Our target is the endonuclease domain-containing protein of a type I restriction enzyme from Dialister, and the sequence we use may be just one domain of it.

The target reads: MVANPNDIRQEYEELQRLAEAMTKEEKRFSREGFENEDELAVYDILVYKKGLTPGDIKKIKQCAKDITAVIRKKLLEMDHWKEKEQTREDMKYAIRNTLAPDVPESYDWDDVQHLTQRLYEHAYRHY

The site is made of two helical stretches and the loop between them. The binder is a helical minibinder of 67 residues.

Its starting sequence is: SLEERLAEVLRQKASFEAQLEGVQALESESRKDLHRIYSLQVQIQEKAFFARRLRKAIARQRAAAQQ

Here is the predicted structure of the unmutated complex.
């Protein structure tokens, strides 16, 4: 009865996968319907006005997913994006272009510009 | 003569300094164009934002008139 190193590694990997699944189910991003912490972080930035309807919240949640996706797409397209003004501005443009069509009616252009800057700063800090 | 060699080195130095100034001026102009591009991009996005809002308002007005 000799423990096979592959059996031990396989057992450890299975326990790791189980622990990760349990942690994901307990996390706030999962309870809010997001796939990861990045989407939740974007959502928290976007929800900064009071009086949003359930329909507004639904739109903002989808917008948070879309913004996270466009940021990640730009990260794949742009090497060392923080080092050049042009790629930093391209990131801002992509965020604003994704955000502006989908904000609730109570958000004006000043809100869009403010949120774009905050989302850009979020991307700068986290990626 | 060492004096002649020094004078030539100084002429070359002045020539390179003038070239550097010219390249720096071209780079400065290129940066101004990029900043104009960024400013225009924001203005285009702003007009697109308002156009979308106006299109929605027109559609609501037309739907109400058809009631």
């Amino acid at each position: 009865m000799v423990a096979n190193p592959n059996d031990i590694r396989q057992e450890y990997e299975e326990l790791q996968r189980l622990a990760e699944a349990m942690t994901k189910e307990e996390k706030r991003f999962s309870r809010e319907g997001f796939e990861n912490e990045d989407e939740l972080a974007v959502y928290d930035i976007l929800v900064y006005k009071k009086g949003l309807t359930p329909g507004d919240i639904k739109k903002i949640k989808q917008c948070a997913k879309d913004i996270t996706a466009v940021i990640r797409k730009k990260l794949l397209e742009m090497d060392h994006w923080k080092e050049k003004e042009q790629t930093r501005e391209d990131m801002k443009y992509a965020i604003r272009n994704t955000l502006a069509p989908d904000v609730p009616e109570s958000y004006d252009w000043d809100d869009v510009q403010h949120l774009t800057q905050r989302l850009y700063e979020h991307a700068y800090r986290h990626y | 003569s060492l004096e002649e060699r020094l004078a030539e080195v100084l002429r070359q130095k002045a020539s390179f300094e003038a070239q550097l100034e010219g390249v720096q001026a071209l780079e400065s102009e290129s940066r101004k164009d990029l900043h104009r591009i960024y400013s225009l991009q924001v203005q285009i996005q702003e007009k697109a934002f308002f156009a979308r809002r106006l299109r929605k308002a027109i559609a609501r007005q037309r739907a109400a008139a058809q009631q």

All the structures and binding effects we discuss are computed, and none has been measured.

The binder meets the site with its second helix. At one end, its His35 and Tyr38 lie by the target's Glu85. In the middle, its Gln41 and Gln45 rest on the target's Tyr93, and its Glu46, Phe49 and Phe50 gather around Trp109. Farther along, its Arg52, Arg53 and Arg60 reach the target's loop. Each step alters the binder and is compared with the working design, meaning the best one so far.

We begin with Gln41→Arg, and predicted affinity for the target is maintained. Glutamine lies against the target's Tyr93, and arginine keeps that contact while adding a salt bridge to Asp90. The charges suit each other, but here the extra pairing brings no clear gain, so we keep the starting design.

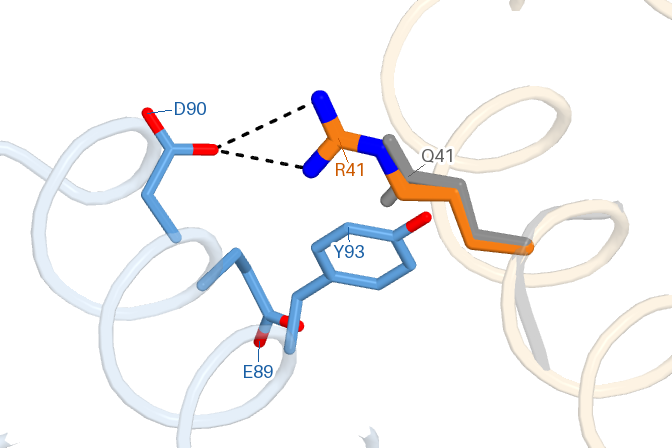
Gln41→Arg beside the target's Glu89, Asp90 and Tyr93, with the old side chain gray, the new one orange and target residues blue. Dashes in these pictures mark polar contacts in a single prediction; the description keeps to bonds found in a majority of the models.

With Arg53→Asp, binding is expected to decrease. Arginine lies along the target's Glu105 and hydrogen-bonds to the backbone of Pro104, Glu105 and Tyr107. The variant has no reliable pose, so we can only infer the reason: aspartate is short, cannot donate those bonds, and brings negative charge to an acidic loop.

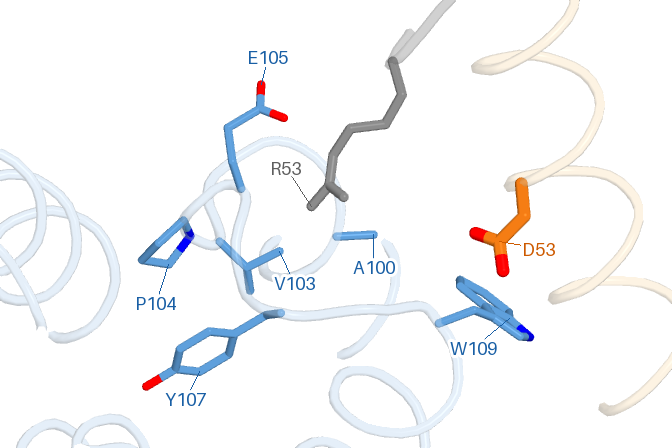
Arg53→Asp laid onto the earlier design's pose, near the target's Pro104, Glu105 and Tyr107.

Following His35→Gln, the target should be bound about as well as before, according to the prediction. Histidine hydrogen-bonds to the target's Glu85, and the glutamine amide does the same. One donor seems to stand in for another, and the working design stays as it is.

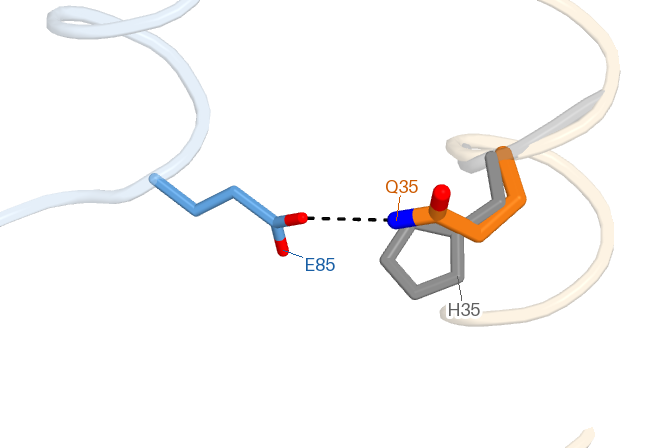
His35→Gln next to the target's Glu85.

Next is Phe49→Met, and computed affinity worsens sharply. The phenylalanine ring sits among the target's Ala100, Asp108, Trp109 and Val112, and with methionine the binder can no longer be placed with confidence. Methionine is hydrophobic too, so this patch probably asks for something more, such as the broad, rigid face of a ring.

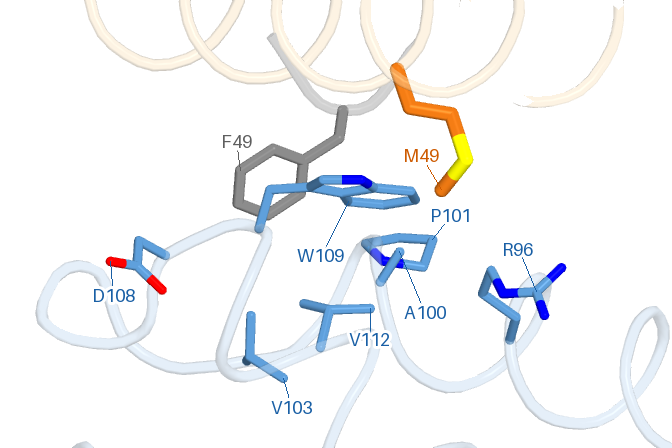
Phe49→Met laid onto the earlier design's pose, with the target's Ala100, Asp108, Trp109 and Val112 among its neighbors.

Once we make Glu46→Thr/Phe49→Val, binding is expected to fall a long way. Both original side chains touch the target's Trp109, both replacements are shorter, and no dependable pose emerges. Losing the ring would fit what we saw with methionine, but we cannot divide the blame between the two substitutions.

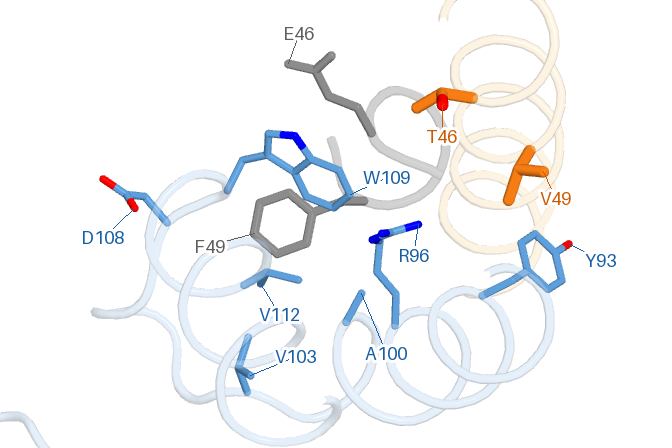
Glu46→Thr/Phe49→Val laid onto the earlier design's pose, near the target's Tyr93, Ala100, Trp109 and Val112.

After Arg53→Asn, the target is predicted to be bound less well, and again the pose is uncertain. Asparagine is neutral and can donate hydrogen bonds, so the trouble with aspartate is unlikely to be its negative charge alone. Both lack the reach and the positive charge that arginine brings to the target's loop.

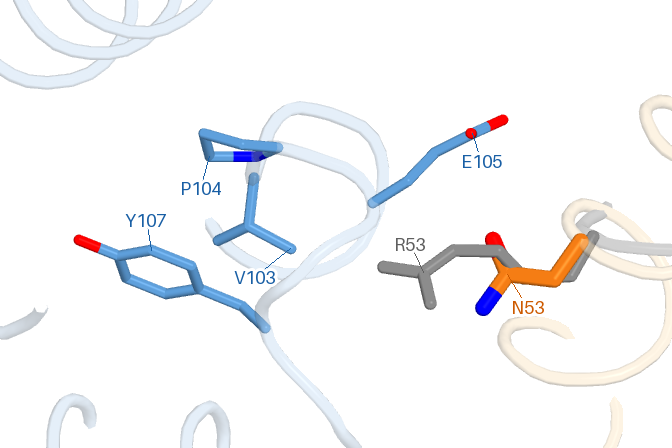
Arg53→Asn by the target's Val103, Pro104, Glu105 and Tyr107.

Now take Lys32→Pro/Glu46→Lys, where modelled affinity improves. Position 32 has no lasting contact with the target before or after. Lysine at 46 rests on the target's Trp109, as glutamate did, and the binder's His35 actually loses its hydrogen bond to Glu85.

So the contacts do not explain the gain. Removing a negative charge near an acidic surface may help, or proline may alter the start of the binder's helix, but neither substitution is tested alone. We carry both forward as the new working design.

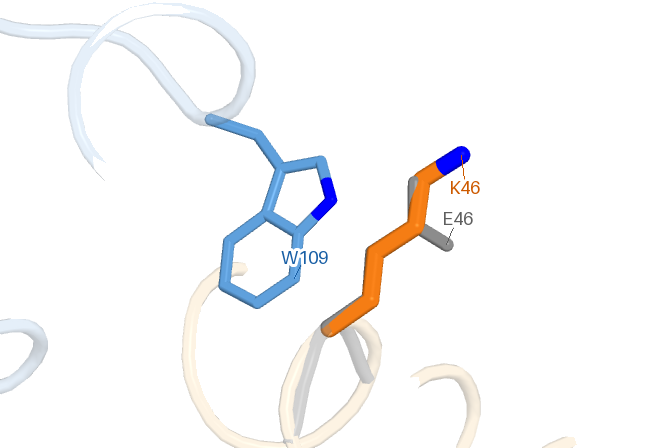
Glu46→Lys beside the target's Trp109.

With Arg52→Tyr, we expect binding to decrease relative to that design. Arginine leans on the target's Pro101, and so does tyrosine. Aromatic rings often pair well with proline, and the contacts give no reason for the loss. Perhaps the positive charge is useful near this acidic loop even without a salt bridge.

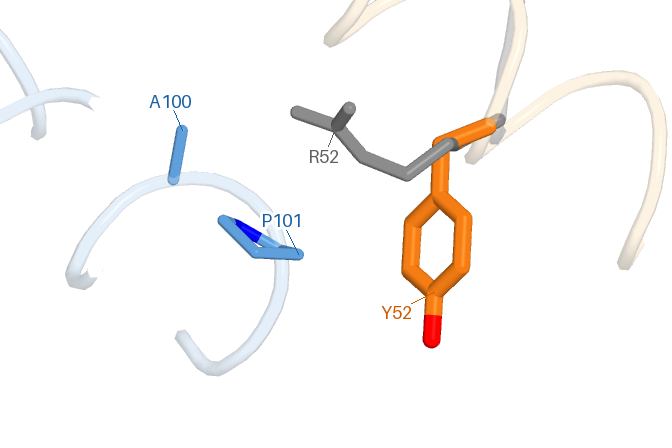
Arg52→Tyr near the target's Ala100 and Pro101.

Following Ser1→Thr, the target is predicted to be bound just about as well. This is the binder's N-terminus, where neither side chain makes a steady contact with the target. A conservative change away from the site has little to act on, and we keep serine.

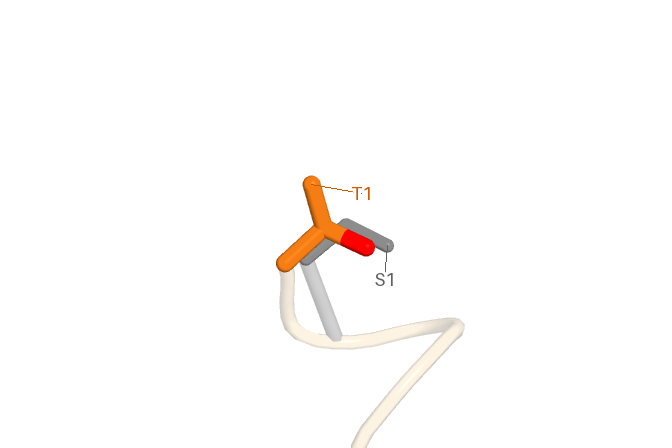
Ser1→Thr, with no target residue close enough to be drawn.

We turn to Tyr38→Arg/Phe49→Thr, and predicted affinity drops steeply. The binder gives up the tyrosine that covers the target's Glu85 and Glu89, along with the phenylalanine beside Trp109, and its placement becomes unreliable. Small, polar threonine looks a poor match for a largely hydrophobic patch, although this step cannot separate the two effects.

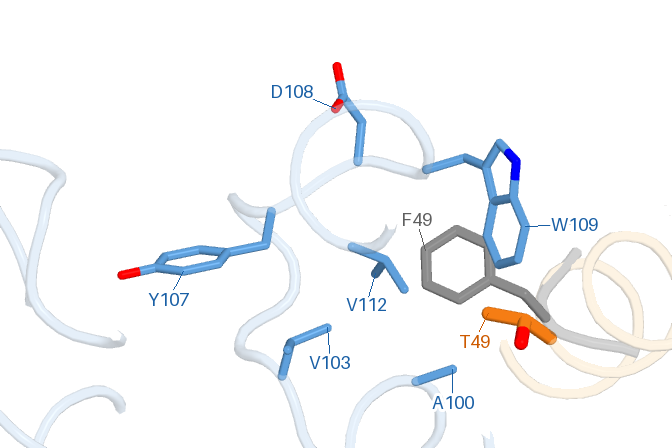
Phe49→Thr laid onto the earlier design's pose, near the target's Ala100, Asp108, Trp109 and Val112.

For Tyr38→Phe, binding is expected to stay level with the working design. Phenylalanine lies against the target's Glu85 and Glu89 as tyrosine does, and also touches Gln86. The hydroxyl therefore seems dispensable, with the ring doing the work. Tyrosine stays, since there is no clear gain.

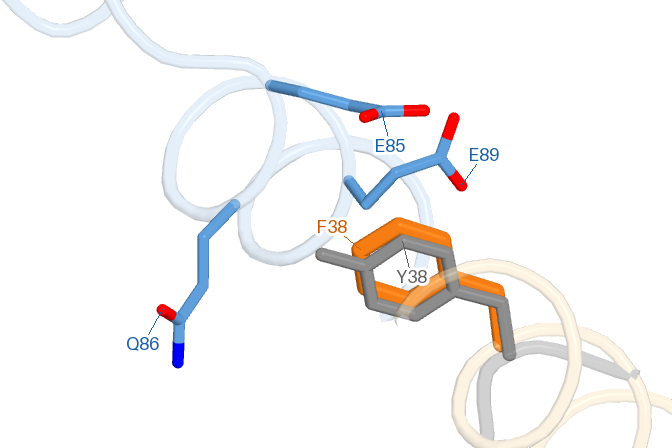
Tyr38→Phe against the target's Glu85, Gln86 and Glu89.

With Tyr38→Arg on its own, the prediction is that the target is bound less well. Arginine touches the target's Glu89 and forms a salt bridge with it, but loses the contact with Glu85. An exposed ion pair apparently does not repay the loss of a ring lying across both glutamates. The decline is smaller than with Tyr38→Arg/Phe49→Thr, which suggests that the threonine added damage of its own.

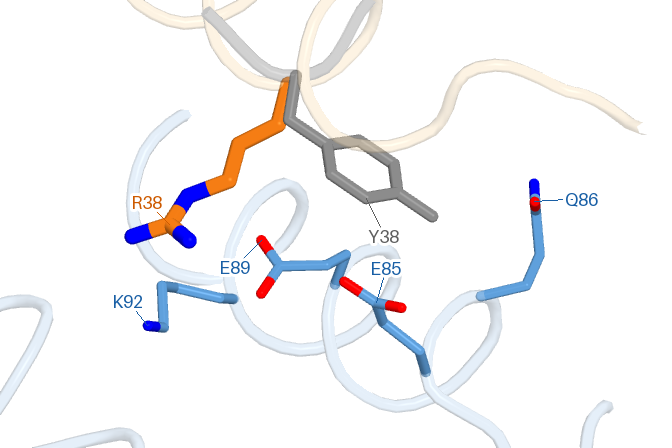
Tyr38→Arg among the target's Glu85, Gln86, Glu89 and Lys92.

Then comes Arg53→Lys, and computed affinity holds. Lysine keeps the hydrogen bonds to the backbone of the target's Glu105 and Tyr107, though it gives up the bond to Pro104 and the packing against Glu105. Set beside aspartate and asparagine, this suggests that what counts is a long, positively charged donor. Arginine remains in the working design.

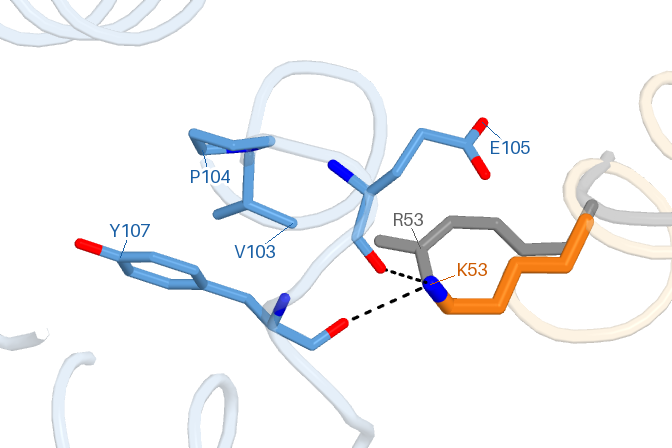
Arg53→Lys by the target's Val103, Pro104, Glu105 and Tyr107.

Once Lys46→Leu is in place, binding is expected to be about unchanged. Leucine takes over the contact with the target's Trp109, while the binder's Phe50 loses its own contact with that residue. A positive charge is apparently not required at 46, and a hydrocarbon surface can serve. We stay with lysine.

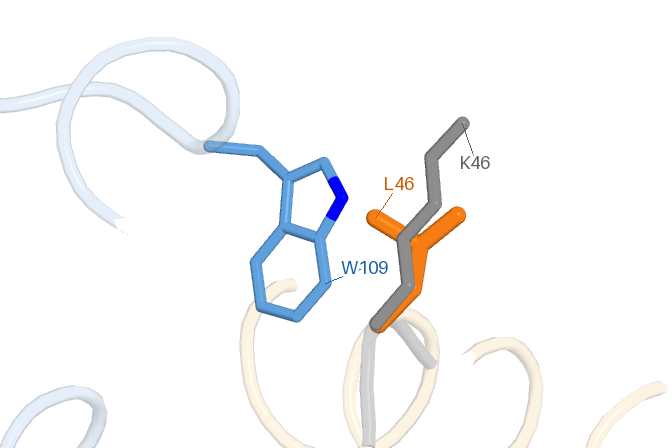
Lys46→Leu beside the target's Trp109.

We return to Gln41→Arg, and the target is now predicted to be bound better. As before, arginine keeps glutamine's contact with the target's Tyr93 and adds a salt bridge to Asp90, a plausible source of the gain. The binder now carries Pro32 and Lys46, but the local contacts do not tell us why the outcome differs from the earlier one. Arg41 joins the working design.

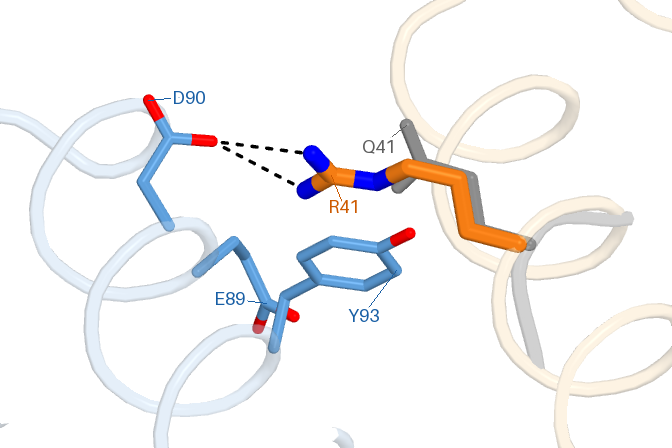
Gln41→Arg near the target's Glu89, Asp90 and Tyr93.

For Gln24→Glu/Arg31→Ser, modelled affinity is maintained. Position 24 is in the binder's first helix and position 31 in its second, and neither holds a steady contact with the target before or after. The pair makes the binder more negative, seemingly without cost at these positions, and we do not keep it.

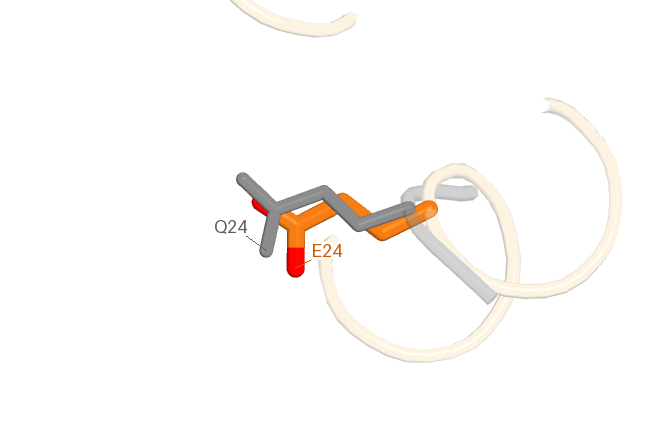
Gln24→Glu, with no target residue near enough to be drawn.

When we revisit Phe49→Met, binding is expected to decrease sharply. The ring's fit against the target's Ala100, Asp108, Trp109 and Val112 again gives way to an uncertain pose. The gains made elsewhere on the helix do not appear to make up for it.

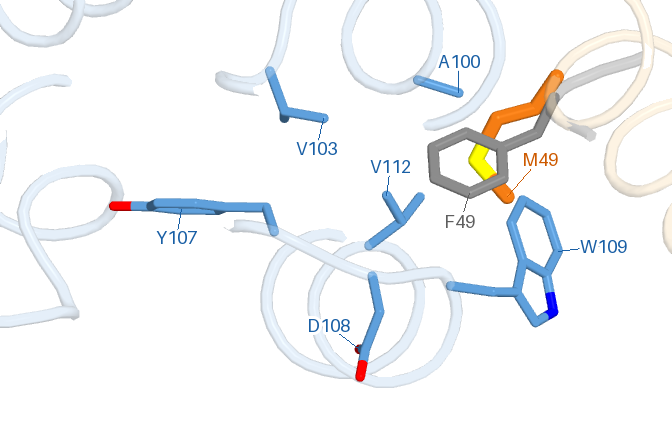
Phe49→Met laid onto the earlier design's pose, near the target's Ala100, Tyr107, Trp109 and Val112.

Following His35→Gln on the current working design, the target is predicted to be bound better. Histidine has had no stable contact since Lys32→Pro/Glu46→Lys, and glutamine restores the hydrogen bond to the target's Glu85. Earlier, this substitution only traded one bond for another, whereas now it fills a vacancy, which may be why it helps. We keep it.

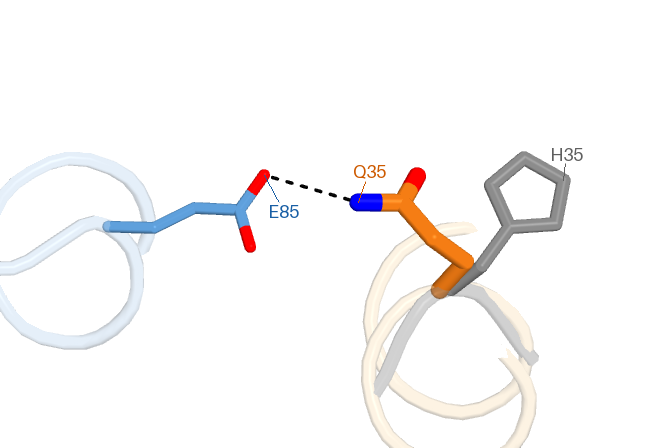
His35→Gln beside the target's Glu85.

That gives us the best design overall, carrying Lys32→Pro/His35→Gln/Gln41→Arg/Glu46→Lys. It is predicted to bind far better than the starting design, and its interface is modelled with confidence.

Its sequence is: SLEERLAEVLRQKASFEAQLEGVQALESESRPDLQRIYSLRVQIQKKAFFARRLRKAIARQRAAAQQ

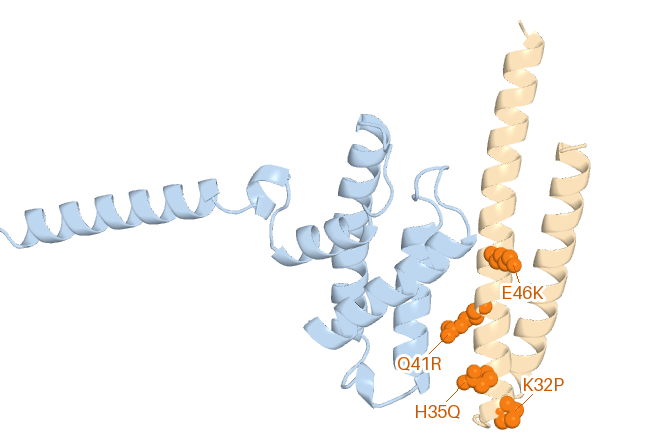
The whole final complex, with the target pale blue, the binder pale orange and the side chains that differ from the start as orange spheres.

So what does this target want from a binder? Above all, the predictions favor phenylalanine at binder position 49, set among the target's Ala100, Asp108, Trp109 and Val112. Beside it, lysine or leucine at 46 can rest on Trp109. At the target's loop, they favor a long, positive donor at 53, either arginine or lysine, and arginine over tyrosine at 52.

Toward the other end, they favor an aromatic ring at 38 across the target's Glu85 and Glu89. With Pro32 and Lys46 present, they also favor arginine at 41 to pair with Asp90 and glutamine at 35 to bond with Glu85.

Other contacts appear in the final model, though no step isolates their worth. The binder's Gln45 hydrogen-bonds to the target's Arg96 and the backbone of Tyr93, and its Phe50 touches Trp109. Its Arg60 pairs with Glu105, and its Arg31 now pairs with Glu85.

The predictions warn against giving up the ring at 49, putting a short polar or acidic side chain at 53, and trading the ring at 38 for a salt bridge. On this acidic surface, they favor positive charge in the right places, with the aromatic contacts left intact.